# Nanobody mutations against a Fic-like C-terminal domain-containing protein

Target, an Oscillatoriales protein containing a Fic-like C-terminal domain: MSLLTIAAPVRQKKRVKPELMRDTIQKLCLKRYLLLKTLAEVLDRSPDTIRTHYLNPMLEEDLLELQYPDQPNHPQQAYIASNFSQKADR

Starting nanobody: QVQLVESGGGLVQAGGSLRLSCAASGSSITSGSMGWYRQAPGKQRELVATILKDGRTRYADSVKGRFTISRDNAKNTVYLQMNSLKPEDTAVYYCRHLLFIGGIFLPYWGQGTQVTVSS

Backbone model:
């Protein structure tokens, strides 16, 4: 499934619910590292909006991890979804 | 000067239990998420469990139902209760504190504690 296909629900829309954008970012970053530039292009949003409104809060919640966690300002810094599951039913 | 000191690792037989501790200084454990990571020889470090500022917890699939992360804010300490241990849980376990300071994320890591599970 291409990145643009995953992002289709949020592309070209002026406003989306924050939950939809967060879910989309998690799907985009599932098992792959993506640069901020790539996320911004795929989601059709400014890099600042993606970073400050979505990536930073998601990092604080451990929903994403950094490729270079020991170098916060690494020029090739990238994001991957944390591999968590929700509560198991039984 | 954030410092994290892990303890409680050791050798245990499969099916046994261990409790890891991570004593933090230089920052309150409620100022950012606290997490346990592990790294086996030749493998990438992986996130095992995390406890967020607000107390919500998250677990990797491989440990869900067997491991429990908790914290004692008065002692500024985070714990990982590990039950039903398997040889596959053998690794160095690291505590991590993640802070957002000055517009950047700053991870702080402990030195690690070895957990070895024998069959």
């Amino acid at each position: 499934m291409s990145l643009l296909t995953i992002a289709a629900p949020v592309r070209q829309k002026k406003r989306v619910k924050p939950e939809l954008m967060r879910d989309t970012i998690q799907k985009l970053c599932l098992k792959r590292y993506l640069l901020l530039k790539t996320l911004a292009e795929v989601l059709d949003r400014s890099p600042d909006t993606i970073r400050t409104h979505y990536l930073n809060p998601m990092l604080e919640e451990d929903l994403l991890e950094l490729q270079y966690p020991d170098q916060p300002n690494h020029p090739q810094q990238a994001y991957i979804a944390s591999n968590f599951s929700q509560k198991a039913d039984r | 000067q954030v410092q994290l000191v892990e303890s409680g690792g050791g050798l245990v037989q499969a099916g046994g239990s261990l409790r890891l501790s991570c004593a933090a200084s230089g920052s309150s454990i409620t100022s950012g998420s606290m997490g346990w990571y592990r790294q086996a020889p030749g493998k990438q470090r992986e996130l095992v469990a995390t406890i967020l500022k607000d107390g919500r917890t998250r677990y990797a699939d491989s440990v869900k139902g067997r491991f429990t992360i908790s914290r004692d804010n008065a002692k500024n300490t985070v714990y990982l209760q590990m039950n039903s241990l398997k040889p596959e849980d053998t690794a160095v376990y690291y505590c991590r504190h993640l802070l957002f300071i000055g517009g950047i994320f700053l991870p702080y890591w402990g030195q690690g504690t070895q957990v070895t599970v024998s069959s």

The site was an acidic helical stretch of the target (Asn56, Leu59, Glu60, Glu61), the following loop and strand (Asp62, Leu63, Glu65, Leu66), and loops carrying Pro69, Pro72 and Phe84. Numbering is sequential along each chain and follows no antibody scheme. All structures and binding outcomes here were predicted by a model, and none was measured experimentally.

## 1. R96N

R96N, in CDR3, made the starting nanobody a much poorer predicted binder. Arg96 had formed a salt bridge with target Asp62, and with asparagine there the model could not place the nanobody reliably. A short, neutral amide probably could not replace the reach and charge of arginine. The starting sequence remained the working design.

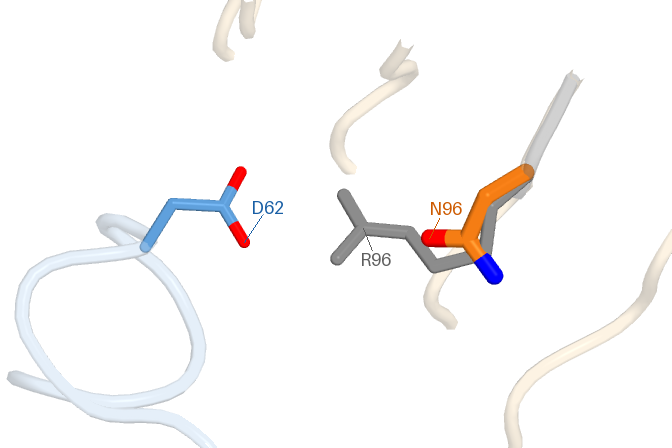
R96N is overlaid on the earlier pose, with the old side chain in gray, the new one in orange and target Asp62 in blue. Throughout, dashed lines are the polar contacts of just the one model drawn; the discussion ignores those that don't recur across predictions.

## 2. K53F

With K53F in CDR2, the nanobody was less likely to bind, by the model. Lys53 had only grazed target Glu60, and phenylalanine found no lasting partner. The lysine may have supplied a longer-range attraction to this acidic surface.

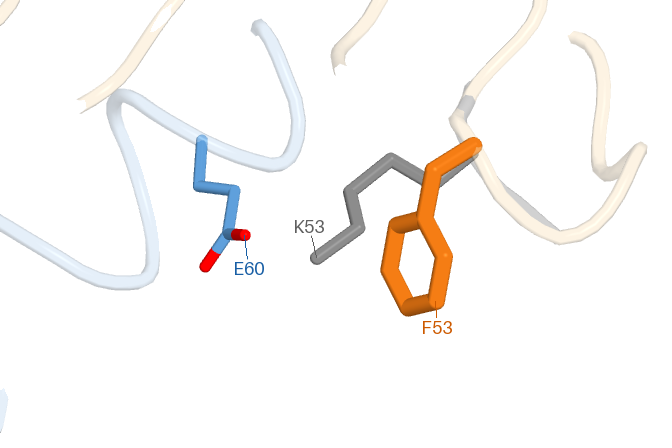
K53F is shown with target Glu60.

## 3. T50F

The CDR2 mutation T50F gave a far poorer predicted binder. Thr50 had hydrogen-bonded to target Asp62 while resting against both Asp62 and Phe84. The mutant had no dependable binding pose, perhaps because the ring both removed the hydroxyl and crowded a tight space.

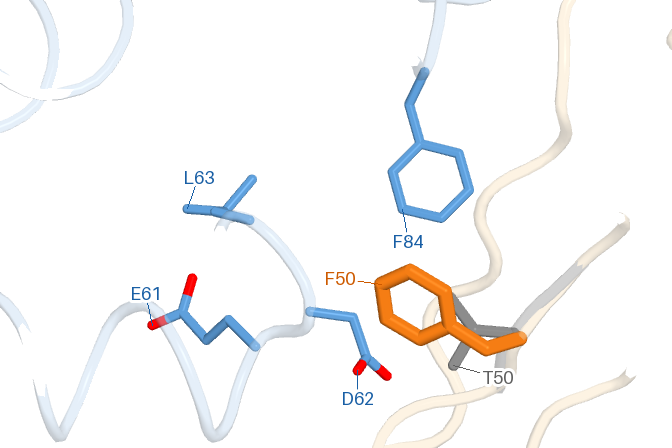
T50F is overlaid on the earlier pose among target Glu61, Asp62, Leu63 and Phe84.

## 4. T50K

T50K left the nanobody much less likely to bind, by the model. Threonine's hydrogen bond to target Asp62 was gone, and no convincing complex emerged. Lysine could in principle pair with aspartate, so the result suggested that size mattered more here than complementary charge.

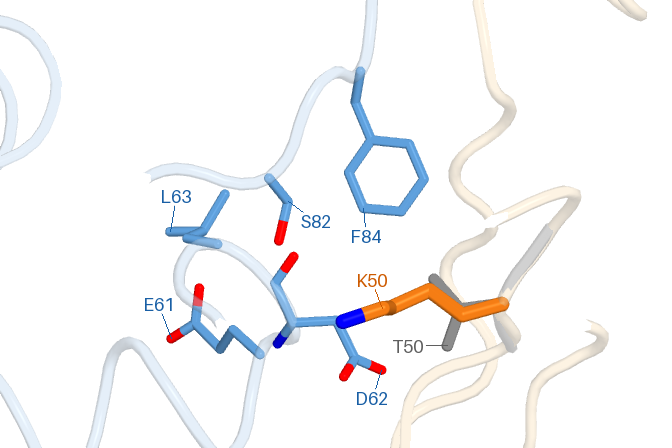
T50K is overlaid on the earlier pose near target Glu61, Asp62, Leu63 and Phe84.

## 5. L52K

L52K, in CDR2, was a much poorer predicted binder. Leu52 had lain against target Glu61 and Asp62, whereas the mutant's placement was uncertain. Acidic residues also have nonpolar carbons, and a compact leucine may have covered these better than a flexible, charged chain.

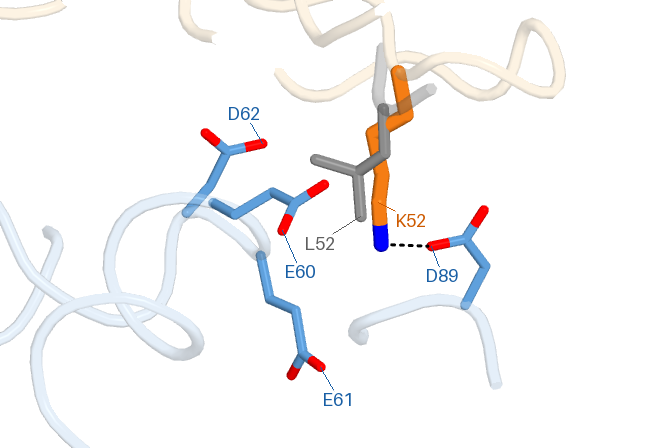
L52K appears with target Glu60, Glu61, Asp62 and Asp89.

## 6. R96Y

The model judged R96Y far less likely to bind than the working design. Tyrosine could not reproduce the salt bridge to target Asp62, and the pose became unreliable. With both a small and a large neutral replacement faring badly, arginine's charge looked important.

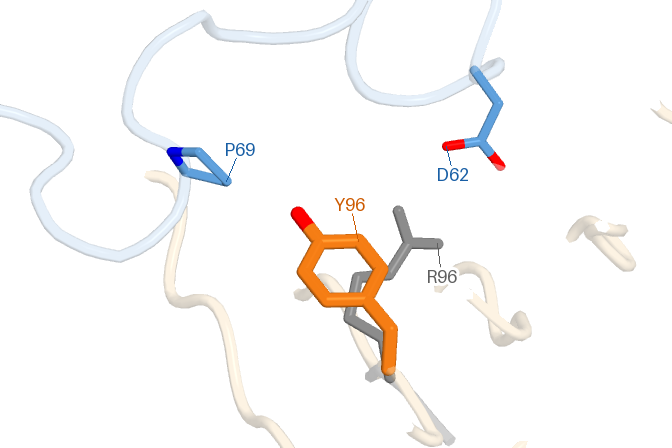
R96Y is shown with target Asp62 and Pro69.

## 7. F100D

F100D, in CDR3, produced a poorer predicted binder. Phe100 had just brushed target Asn56, and aspartate held no consistent contact. So small a contact explained little, though adding negative charge near an acidic helix may have been unfavorable.

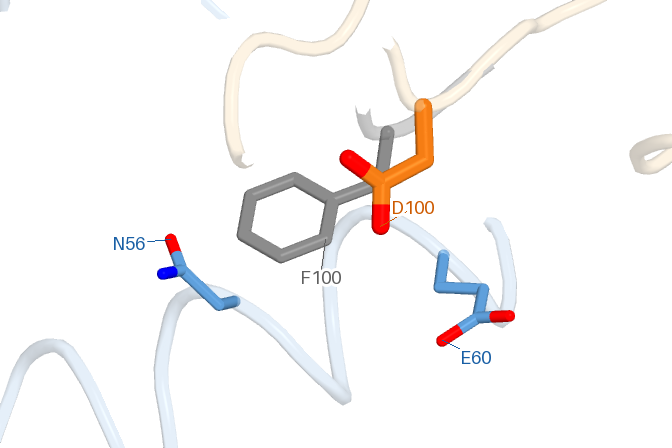
F100D is drawn with target Asn56 and Glu60.

## 8. K53D

The K53D mutant was less likely to bind, by the model. In place of lysine's glancing contact, aspartate put a negative charge close to target Glu60. New packing between binder Lys64 and target Ser85 did not compensate. Repulsion probably contributed, but the feature shared with K53F was loss of the positive charge.

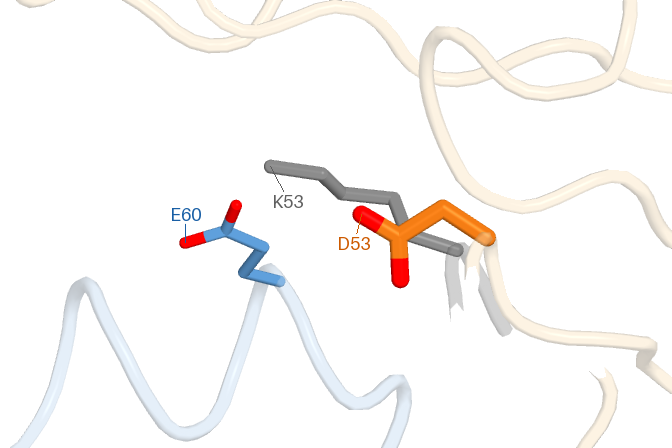
K53D appears beside target Glu60.

## 9. F105E

A much poorer predicted binder resulted from F105E in CDR3. Phe105 had covered target Asn56, Leu59 and Glu60, and the model found no trustworthy arrangement for the mutant. Glutamate presumably gave up that nonpolar packing while bringing a like charge toward Glu60.

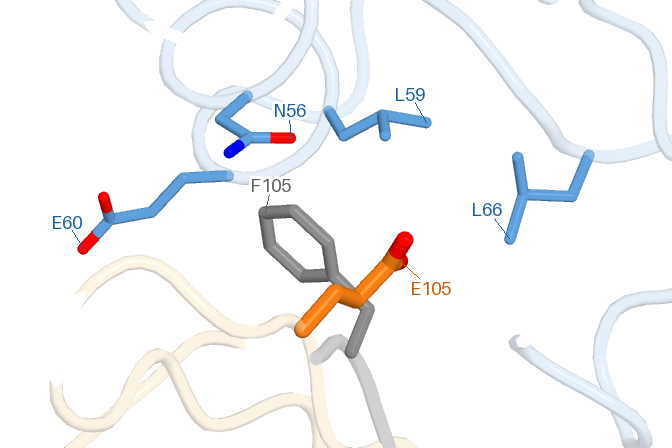
F105E is shown with target Asn56, Leu59, Glu60 and Leu66.

## 10. T50S

T50S gave a better predicted binder and became the working design. Serine kept threonine's hydrogen bond to target Asp62 and its packing against Asp62 and Phe84. In the binder framework, Glu46 and the Leu47 backbone gained hydrogen bonds to target Asn83, and Leu47 also met target Asp62. Removing a methyl group while keeping the hydroxyl may have let the surfaces settle closer.

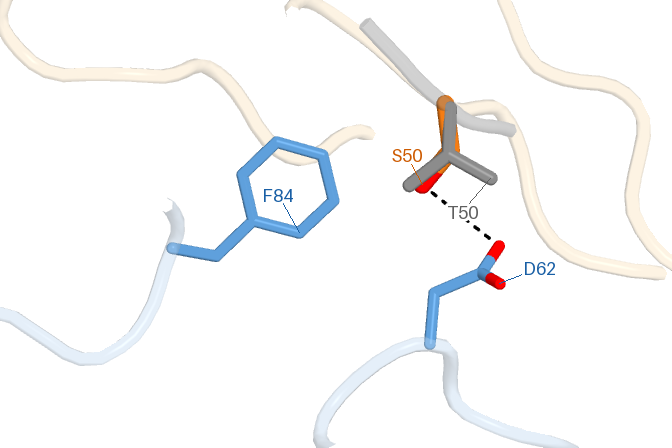
T50S is drawn with target Asp62 and Phe84.

## 11. L98Q

Adding the CDR3 mutation L98Q to the T50S design made binding less likely, by the model. Leu98 had lightly touched target Leu59 and Asp62, whereas glutamine hydrogen-bonded to the Leu59 backbone. Binder Phe100 gained packing against target Asn56, but binder Pro107 lost its contact with target Pro69. The new bond may not have repaid the cost of taking an amide out of water, and the mutation was dropped.

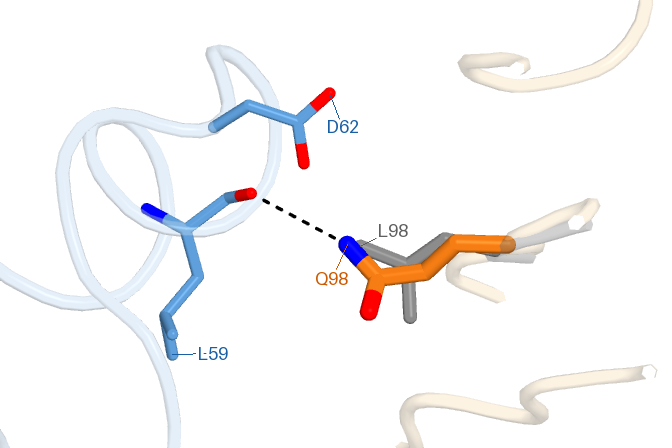
L98Q appears with target Leu59 and Asp62.

## 12. P107Y

With P107Y in CDR3, the model rated the nanobody more likely to bind. Proline had contacted only target Pro69, while tyrosine reached Leu66 as well, plausibly covering this nonpolar patch more fully. Binder Phe100 also settled against target Asn56 and Glu60, although the backbone of binder Leu47 lost its hydrogen bond to target Asn83. The working design became T50S/P107Y.

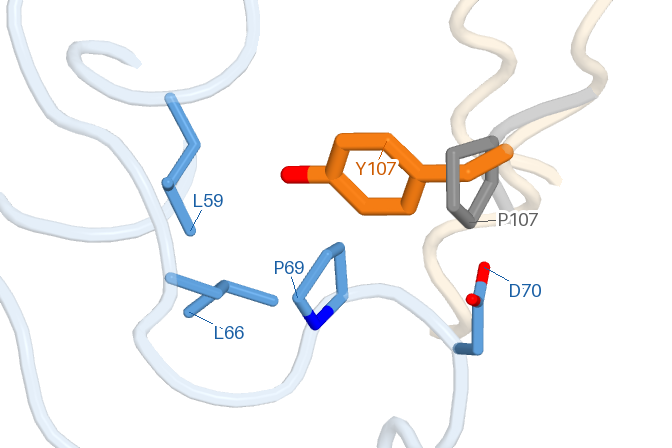
P107Y is shown with target Leu59, Leu66, Pro69 and Asp70.

## 13. L52K

L52K, now made in T50S/P107Y, was a far poorer predicted binder. Leucine had rested on target Glu61. Lysine kept that contact and added packing and a salt bridge with target Asp62, while binder Ala60 met target Phe84. However, target Glu65 lost a hydrogen bond from binder Tyr37 and packing from binder Leu47, and binder Ser50 no longer packed against Asp62. The new ion pair seemed to come at the expense of the surrounding fit.

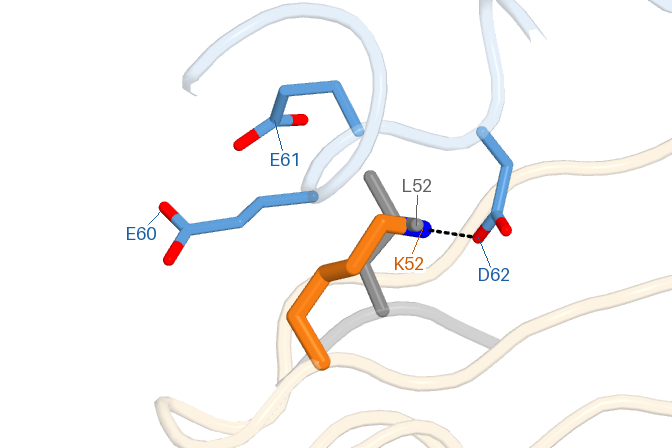
L52K is drawn with target Glu60, Glu61 and Asp62.

## 14. R56I

The CDR2 mutation R56I left predicted binding about the same. Binder Arg56 had formed a salt bridge with target Glu61, and isoleucine made no persistent contact. That bridge appeared dispensable, possibly because binder Arg58 also paired with Glu61. The working design kept Arg56.

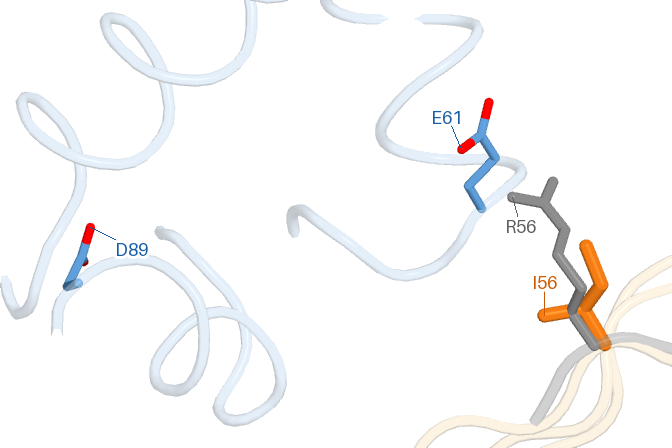
R56I appears with target Glu61 and Asp89.

## 15. S50L

By the model, S50L was much less likely to bind. Leucine still touched target Asp62 but lacked serine's hydrogen bond to it and the contact with target Phe84. Binder Tyr37 also lost its bond to target Glu65. Together with the phenylalanine and lysine mutants, this pointed to a need for a small hydroxyl side chain.

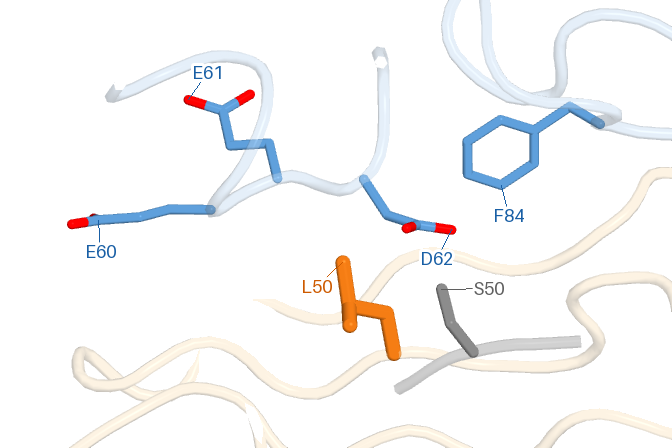
S50L is shown with target Glu60, Glu61, Asp62 and Phe84.

## 16. L52R

L52R yielded a much poorer predicted binder. Arginine lay against target Glu61 as leucine had, but neighboring interactions gave way. The binder lost the Tyr37 hydrogen bond to target Glu65, the Ser50 packing against target Phe84 and the Arg56 salt bridge to target Glu61. As with lysine, a long cationic chain seemed to disturb the wider interface.

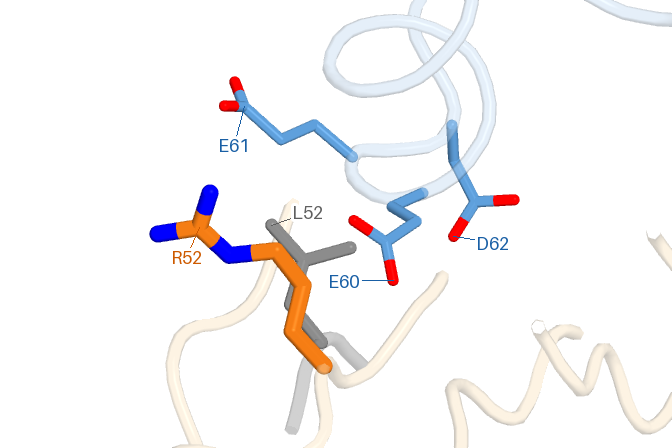
L52R is drawn with target Glu60, Glu61 and Asp62.

## 17. Y59F

Y59F, in CDR2, was about as likely to bind as the working design, by the model. Binder Tyr59 had skimmed target Phe84 and Ser85, and phenylalanine skimmed only Phe84. The hydroxyl apparently contributed little, and the mutation was not carried forward.

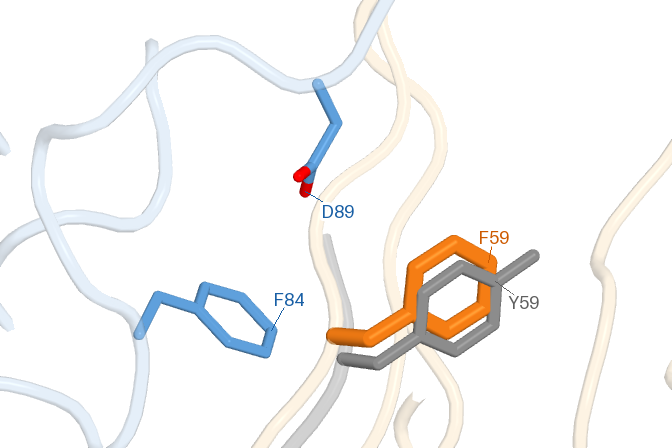
Y59F appears with target Phe84 and Asp89.

## The final design and what the target favors

The best design was T50S/P107Y, a far better predicted binder than the starting nanobody, with a confidently modelled interface.

Final sequence: QVQLVESGGGLVQAGGSLRLSCAASGSSITSGSMGWYRQAPGKQRELVASILKDGRTRYADSVKGRFTISRDNAKNTVYLQMNSLKPEDTAVYYCRHLLFIGGIFLYYWGQGTQVTVSS

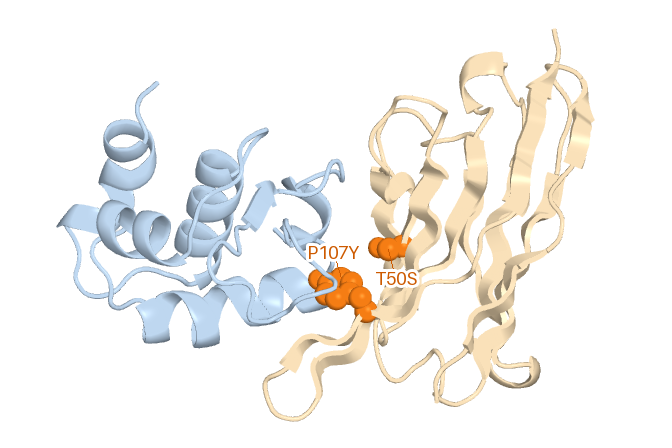
The final complex is shown with the target in pale blue, the binder in pale orange and the T50S/P107Y side chains as orange spheres.

The predictions favored precise polar contacts around target Asp62: a salt bridge from binder Arg96 and hydrogen bonds from binder Ser33 and Ser50. Position 50 did best with a small hydroxyl side chain, serine ahead of threonine. Binder Arg58 and Tyr37 engaged target Glu61 and Glu65, respectively, though they and Ser33 were never mutated.

Around this center, the model preferred nonpolar and aromatic packing from the binder: Leu52 on target Glu61, Phe100 and Phe105 on the target helix, and Tyr107 across target Leu66 and Pro69. Lysine was preferred at binder position 53 and leucine at 98, while 56 and 59 tolerated the replacements tried.

The predictions argued against larger side chains at binder position 50, neutral replacements at 96, and acidic ones at 53, 100 or 105. Despite the acidic site, they also disfavored added positive charge at 50 or 52, where fit appeared to count for more than charge.